Researcher: The target is a tetratricopeptide repeat protein from a Candidatus Melainabacteria bacterium: MTGSVEPTIEERLQRALATLMEMVGDDHPHTALAQMRLGDYYYERAHYSKCHPYYVSVLEKHQKLYGMDTIETAMATHKLALLYHVLEKYDLAEPLYNEALRVLRKERGDYHADVLGVLKDFATMLQMTNRDAEAQELLNFAQDHLSGRWKTIPYEA

The starting design is a 66-residue minibinder: DPFAKAFEELKKVKDVDESLEVAAKALEELVKEEGGPDSKEVREKASKFIDDYYDKVEKKFEKKKQ

Modelled complex:
């Protein structure tokens, strides 16, 4: 019984995830990649309730696969922080921003695009919550090297 | 051979989402050809394929994690 309608991107990713989970297991890096793509799909469409379980699962898997203090885990931490941020759950977002920043600064250096992306997102949240002095402190840190060296700010769009 | 087909299709995919779909379809074809997913041989073939396929996906999309 096949429908005449072509499957959506959501349906194709869900099918891919289900097949990977069955055939290679829940903890395989390729299964985690599929979960991350579904989370991103929902995030990009502002379906945040559907996004949340995928981002939580990806973070947990990255912690098991790569350890707590790795770039892979920090990037997943940043995604979850941003999700809580857009949900206005700032008390949940802030510790995740701090954790992602701690690891990425250590692993990438203070001026890497990944670090600057976390700083921008975290500063935006602080501004939205009347913590402008703290936001400015983060932005001053980034500004000292962006304005003096290059004209590009990655990840602004 | 569904796996050989998958590696050829990978050369043409535009993004990670398409690469995931290609991998899943290859696994589904293996399962259909073997009469189900439950044999140890089928699961070992699937695991070997996915490990090799995932390595190529990483190289194709330059997603280095270090």
């Amino acid at each position: 019984m096949t429908g005449s309608v072509e499957p959506t991107i959501e349906e194709r990713l869900q099918r891919a995830l289900a097949t990977l989970m069955e055939m290679v297991g829940d903890d395989h890096p390729h299964t985690a990649l599929a979960q991350m793509r579904l989370g991103d799909y929902y995030y990009e469409r502002a379906h945040y309730s559907k996004c949340h379980p995928y981002y939580v699962s990806v973070l947990e898997k990255h912690q098991k696969l790569y350890g707590m203090d790795t770039i892979e885990t920090a990037m997943a931490t940043h995604k979850l922080a941003l999700l809580y941020h857009v949900l206005e759950k700032y008390d949940l977002a802030e510790p995740l921003y701090n954790e992602a920043l701690r690891v990425l600064r250590k692993e990438r250096g203070d001026y890497h695009a990944d670090v600057l992306g976390v700083l921008k997102d975290f500063a935006t949240m602080l501004q939205m919550t009347n913590r402008d002095a703290e936001a400015q402190e983060l932005l001053n840190f980034a500004q000292d090297h962006l304005s003096g060296r290059w004209k590009t700010i990655p990840y602004e769009a | 051979d569904p796996f050989a087909k998958a590696f050829e299709e990978l050369k043409k995919v535009k993004d990670v989402d398409e690469s995931l779909e290609v991998a899943a379809k290859a696994l589904e074809e293996l399962v259909k050809e073997e009469g189900g997913p439950d044999s140890k041989e089928v699961r070992e073939k699937a695991s070997k394929f996915i490990d090799d396929y995932y390595d190529k996906v990483e190289k194709k999309f330059e997603k280095k994690k270090q």

How does it sit?

Modeller: Every structure and outcome here is a computed prediction, not a laboratory measurement. The binder's second and third helices lie against a mostly helical patch. Binder Leu20 nestles among target His30, Leu33, Ala34 and Arg37, while binder Ile50 meets target Leu20, Val24 and His30. Binder Leu27, Val31 and Ala46 gather around target Met23. Binder Asp17, Glu21 and Glu28 form salt bridges with target Arg37, Arg12 and Arg15, respectively. Each binder mutant is compared with the template, the best design so far.

Researcher: What would you expect Ala46 to Ser with Tyr53 to Asn to do to binding?

Modeller: Probably weaken it greatly. Ala46 rests on target Met23 and Tyr53 on target His30, and the mutant has no reliable pose. Small polar groups may replace that packing poorly.

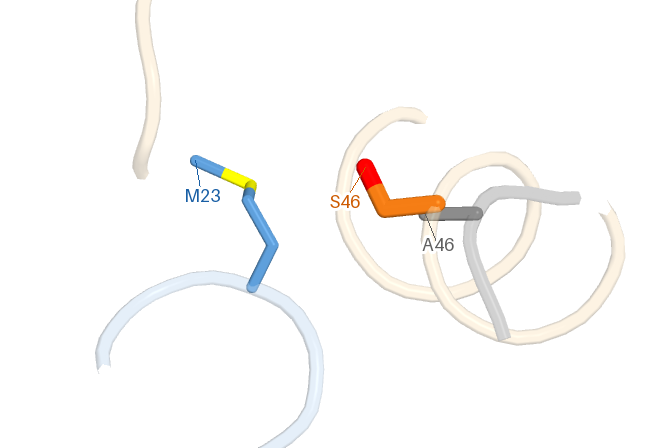
Ala46 to Ser beside target Met23, with the old side chain gray, the new one orange and the target's residues blue. Dashes in these pictures mark polar contacts in a single prediction; a bond that most other predictions lack is treated as absent in the text.

Researcher: What's the likely effect of Ala23 to Gln with Arg43 to Tyr?

Modeller: Likely a large loss in binding. Ala23 only grazes target His30, while Arg43 hydrogen-bonds to the backbone of target Glu22. The mutant cannot be placed confidently, so crowding by glutamine and loss of that bond are only possibilities.

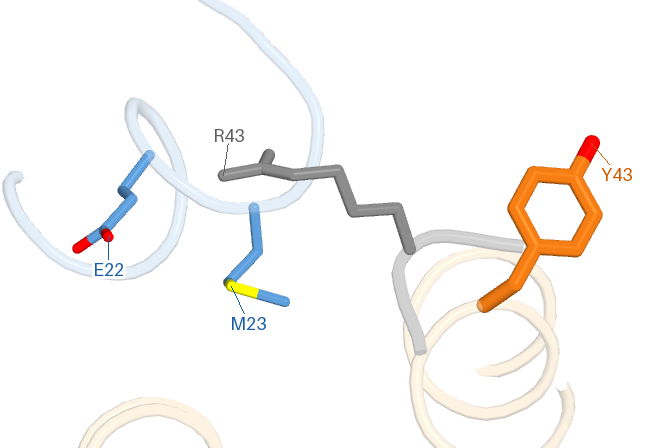
Arg43 to Tyr, overlaid on the template pose, near target Glu22 and Met23.

Researcher: Do Leu20 to Ala and Val31 to Met leave binding unchanged?

Modeller: No, predicted binding drops sharply, with no dependable pose. Alanine probably underfills leucine's place between target His30 and Arg37, though methionine might also crowd target Met23, where valine sat.

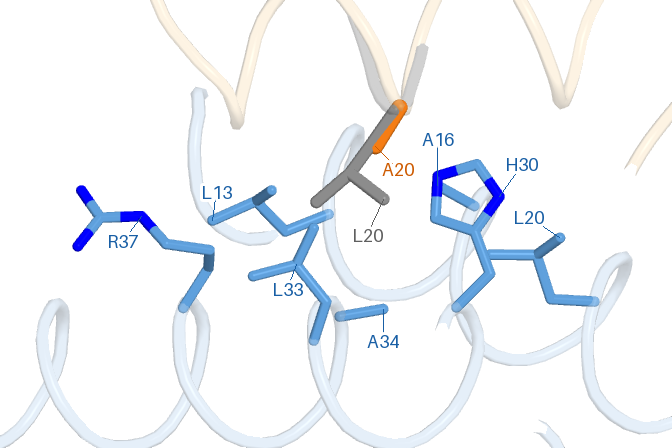
Leu20 to Ala, overlaid on the template pose, among target His30, Leu33, Ala34 and Arg37.

Researcher: Rate Leu20 to Ile with Ala24 to Tyr as positive, negative or null for affinity.

Modeller: Strongly negative, most likely. Ala24 lies against target Ala16 and Thr19, where a tyrosine ring may not fit. Isoleucine also reshapes a central contact, and no convincing complex emerges.

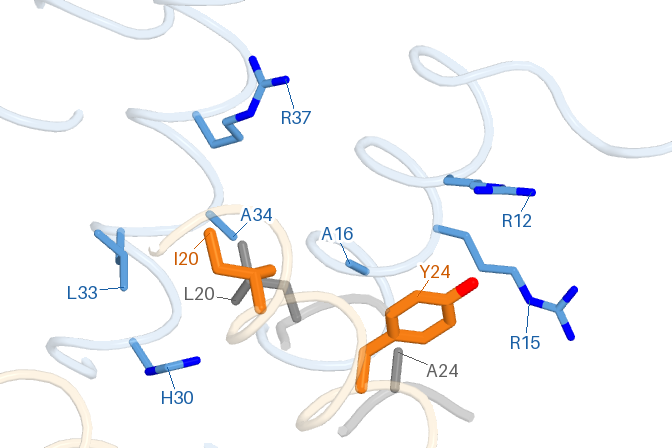
Leu20 to Ile and Ala24 to Tyr, with target Ala16, His30, Leu33 and Arg37.

Researcher: Should I expect Glu28 to Arg with Lys65 to Phe to boost binding?

Modeller: Yes, a boost is likely, and this mutant becomes the template. Arg28 keeps the hydrogen bond to target Thr19 and still lies against target Arg15, but like charges replace the salt bridge. Position 65 leaves target Glu72 for target Leu33, and binder Ile50 gains contact with target His28. The new packing may outweigh the repulsion, but neither substitution can be credited alone.

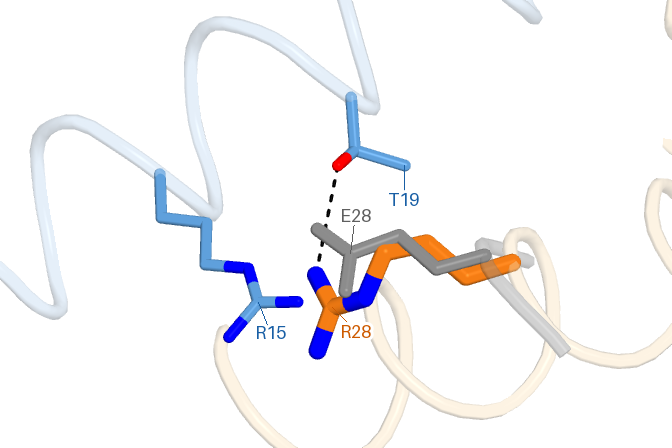
Glu28 to Arg beside target Arg15 and Thr19.

Researcher: Which direction does binding move with Ser47 to Leu and Tyr54 to His?

Modeller: Upward in the prediction, so both join the template. Leucine settles on target Val24, which serine hardly reached. His54 loses tyrosine's contact with target Leu33, stays against target Pro29 and His30, and hydrogen-bonds to the latter. Binder Val57 also reaches that histidine, while binder Pro37 leaves target Met23. Both the nonpolar cover and the new bond plausibly help.

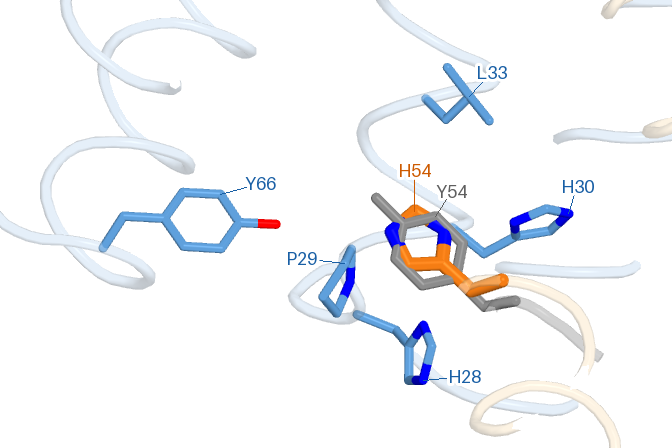
Tyr54 to His near target Pro29, His30 and Leu33.

Researcher: What would you expect from Glu21 to Lys with Lys64 to Glu?

Modeller: Probably much weaker binding, with no settled pose. Lysine puts a positive charge where Glu21 paired with target Arg12. Lys64 had no lasting target contact, so position 21 is the likelier cause, though it is not isolated.

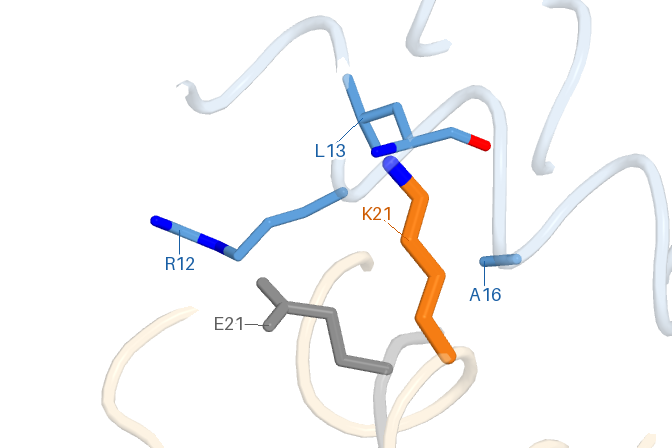
Glu21 to Lys, overlaid on the template pose, near target Arg12, Leu13 and Ala16.

Researcher: What's the likely effect of Leu20 to Ile with Ile50 to Glu?

Modeller: Likely a large loss. Ile20 trades target His30 for target Leu13. Glu50 keeps isoleucine's neighbours and hydrogen-bonds to target His30, which loses its bond to binder His54 and its contact with binder Val57. Binder Pro37 regains target Met23. Burying a charge beside target Leu20 and Val24 may cost more than the new bond returns.

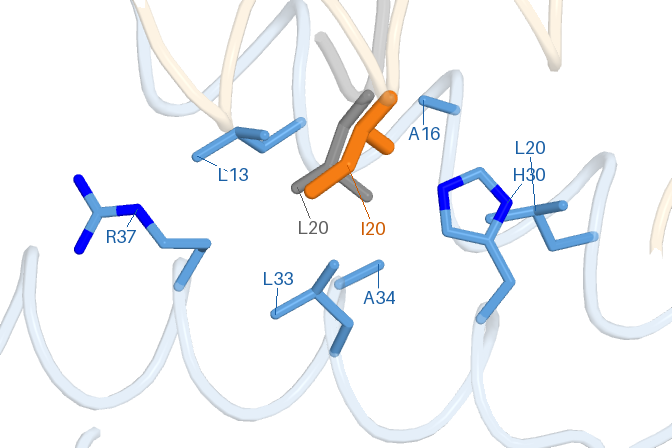
Leu20 to Ile among target Leu13, His30, Leu33, Ala34 and Arg37.

Researcher: Do Glu21 to Trp and His54 to Ile leave binding unchanged?

Modeller: No, modelled binding falls steeply, and placement becomes uncertain. Tryptophan cannot form the salt bridge to target Arg12, nor isoleucine the hydrogen bond to target His30. Either loss could matter.

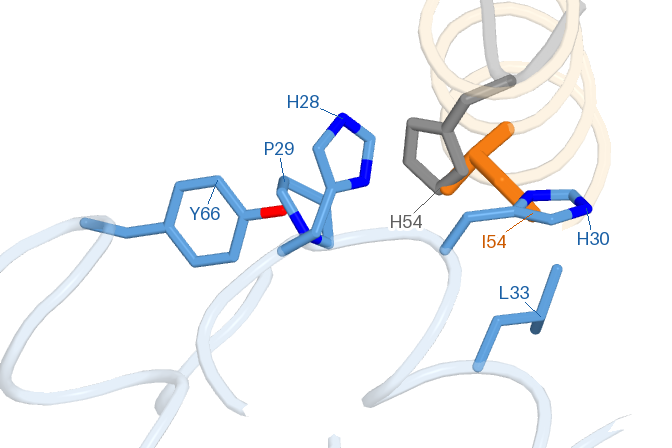
His54 to Ile, overlaid on the template pose, near target Pro29 and His30.

Researcher: Rate Ala23 to Phe with Arg43 to Tyr for affinity.

Modeller: Strongly negative, most likely, with no trustworthy pose. In this template Arg43 only brushes target Met23, as Ala23 does target His30. Such faint contacts explain little, though the rings may lack room.

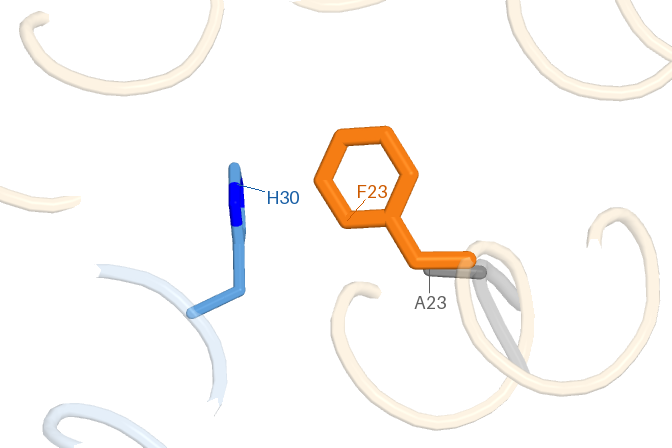
Ala23 to Phe beside target His30.

Researcher: Should I expect Ala23 to Lys with Asp51 to Thr to boost binding?

Modeller: No, expect a steep decline. Asp51 hydrogen-bonds to target His28, which threonine may not reach, and lysine could crowd target His30. Without a clear pose, both remain inferences.

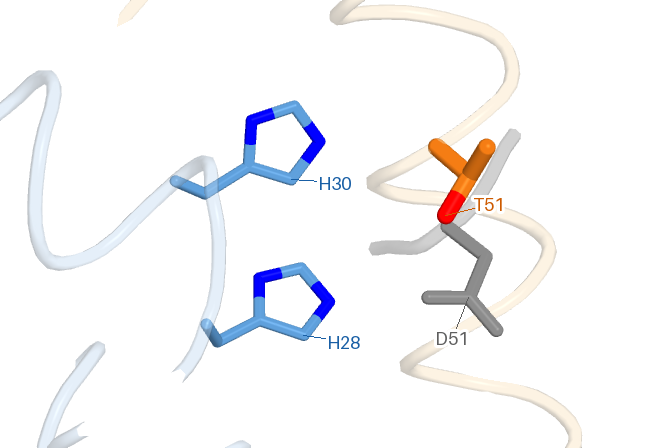
Asp51 to Thr beside target His28 and His30.

Researcher: Which way does binding move with Glu21 to Asp and Val42 to Ile?

Modeller: Far downward in the prediction, with no reliable placement. Aspartate keeps the charge but may be too short to pair with target Arg12. Val42 only skims target Met23, yet added bulk there could contribute.

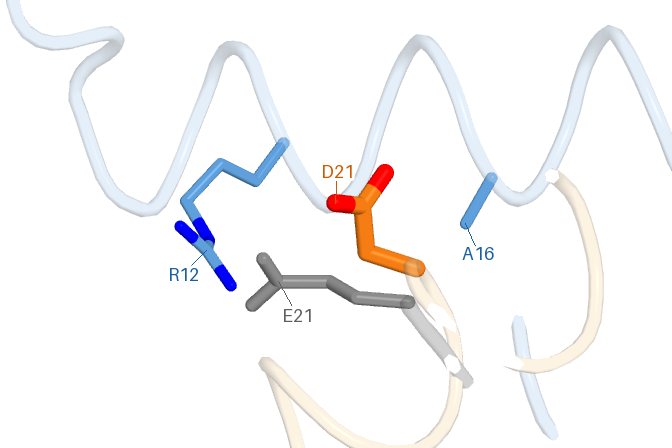
Glu21 to Asp near target Arg12 and Ala16.

Researcher: What would you expect from Ala23 to Asp with Arg28 to Lys?

Modeller: Probably much weaker binding, and the pose is unresolved. Aspartate may be partly buried near target His30, while lysine keeps arginine's charge but perhaps not its hydrogen bond to target Thr19.

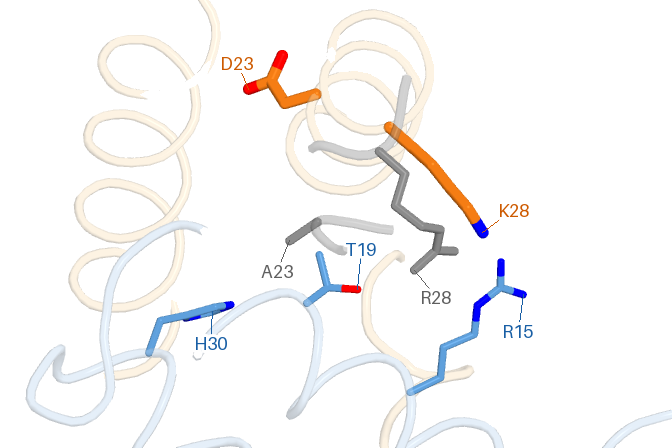
Arg28 to Lys and Ala23 to Asp, overlaid on the template pose, with target Arg15, Thr19 and His30.

Researcher: What's the likely effect of Ala24 to Lys with His54 to Val?

Modeller: Likely a large loss, with no convincing complex. Lysine may be too long for alanine's place against target Ala16 and Thr19, and valine's side chain cannot hydrogen-bond to target His30.

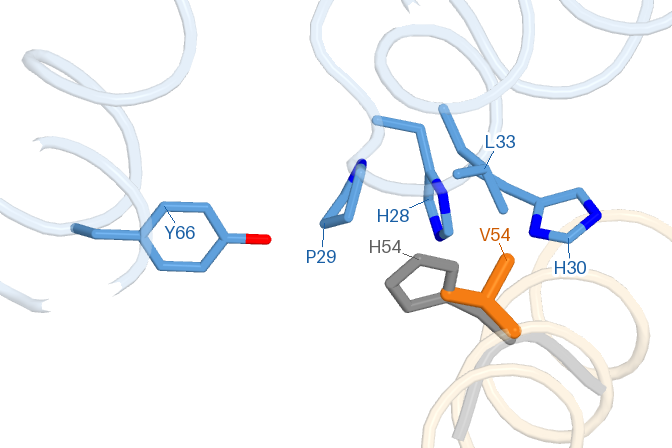
His54 to Val, overlaid on the template pose, near target Pro29 and His30.

Researcher: Do Val31 to Ile and Gln66 to Arg leave binding unchanged?

Modeller: Yes, predicted binding is about the same, so the template stays. Isoleucine keeps valine's contact with target Met23, and binder Pro37 returns there. Gln66 scarcely met target Arg108, and arginine brings a like charge near it. These effects may be small or may cancel.

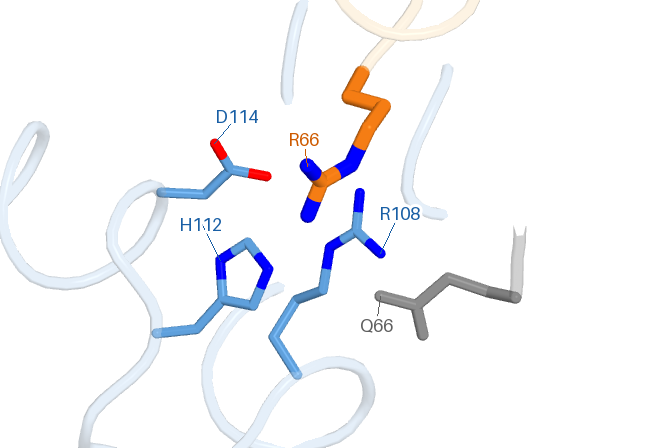
Gln66 to Arg, with the template overlaid on the mutant pose, near target Arg108, His112 and Asp114.

Researcher: Rate Leu20 to Glu with Arg28 to Lys for affinity.

Modeller: Strongly negative, most likely, with no dependable pose. Despite nearby target Arg37, glutamate probably suits leucine's place against target Leu33 and Ala34 poorly. Lysine may again disturb the bond to target Thr19.

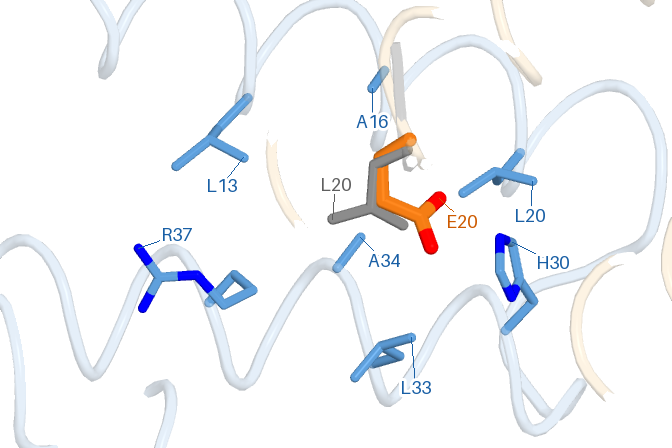
Leu20 to Glu, overlaid on the template pose, among target His30, Leu33, Ala34 and Arg37.

Researcher: Should I expect Asp17 to Arg with Tyr53 to Trp to boost binding?

Modeller: No, expect a large decline. Arginine would face target Arg37 with a like charge where aspartate made a salt bridge, and tryptophan may fit against target His30 less well than tyrosine. The pose is too uncertain to confirm either.

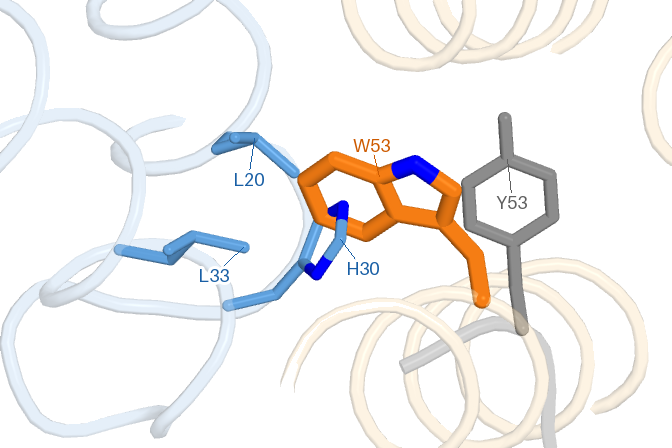
Tyr53 to Trp, overlaid on the template pose, near target Leu20, His30 and Leu33.

Researcher: Which design is best overall?

Modeller: The one carrying Glu28 to Arg, Ser47 to Leu, Tyr54 to His and Lys65 to Phe: DPFAKAFEELKKVKDVDESLEVAAKALRELVKEEGGPDSKEVREKALKFIDDYHDKVEKKFEKKFQ

It is predicted to bind far better than the start, with a confident interface. Phe65 no longer shows a steady contact, leaving its role unclear, and binder Arg28 and Asp38 sit near like charges, target Arg15 and Glu22.

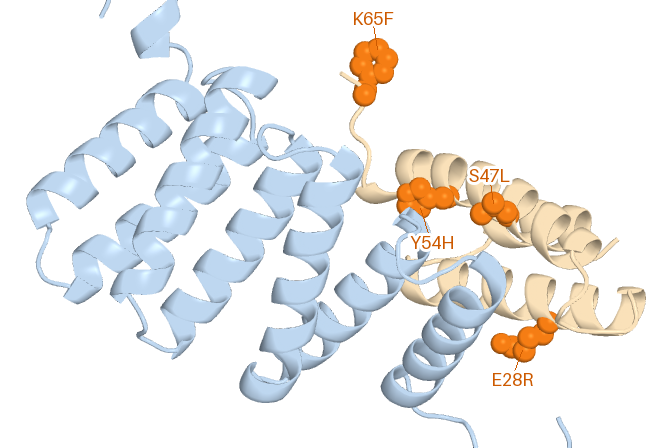
The final complex, with the target pale blue, the binder pale orange and the substituted side chains as orange spheres.

Researcher: What does this target want from a binder?

Modeller: The predictions favor a nonpolar core: binder Leu20 and Ile50 flanking target His30, binder Leu47 on target Val24, and binder Leu27, Ala46 and valine or isoleucine at 31 around target Met23. They favor acidic binder Asp17 and Glu21 opposite target Arg37 and Arg12, and binder Tyr53 against target His30. Hydrogen bonds run from binder Arg28, Asp51 and His54 to target Thr19, His28 and His30, respectively.

On the binder, they disfavor enlarging Ala23 or Ala24, putting charge at 20 or 50, shrinking Leu20, reversing the charge at 17 or 21, and placing aliphatic residues at 54. Even conservative substitutions at 20, 21 and 28 appear in much poorer mutants. Because the substitutions come in pairs, each single-position preference remains an inference.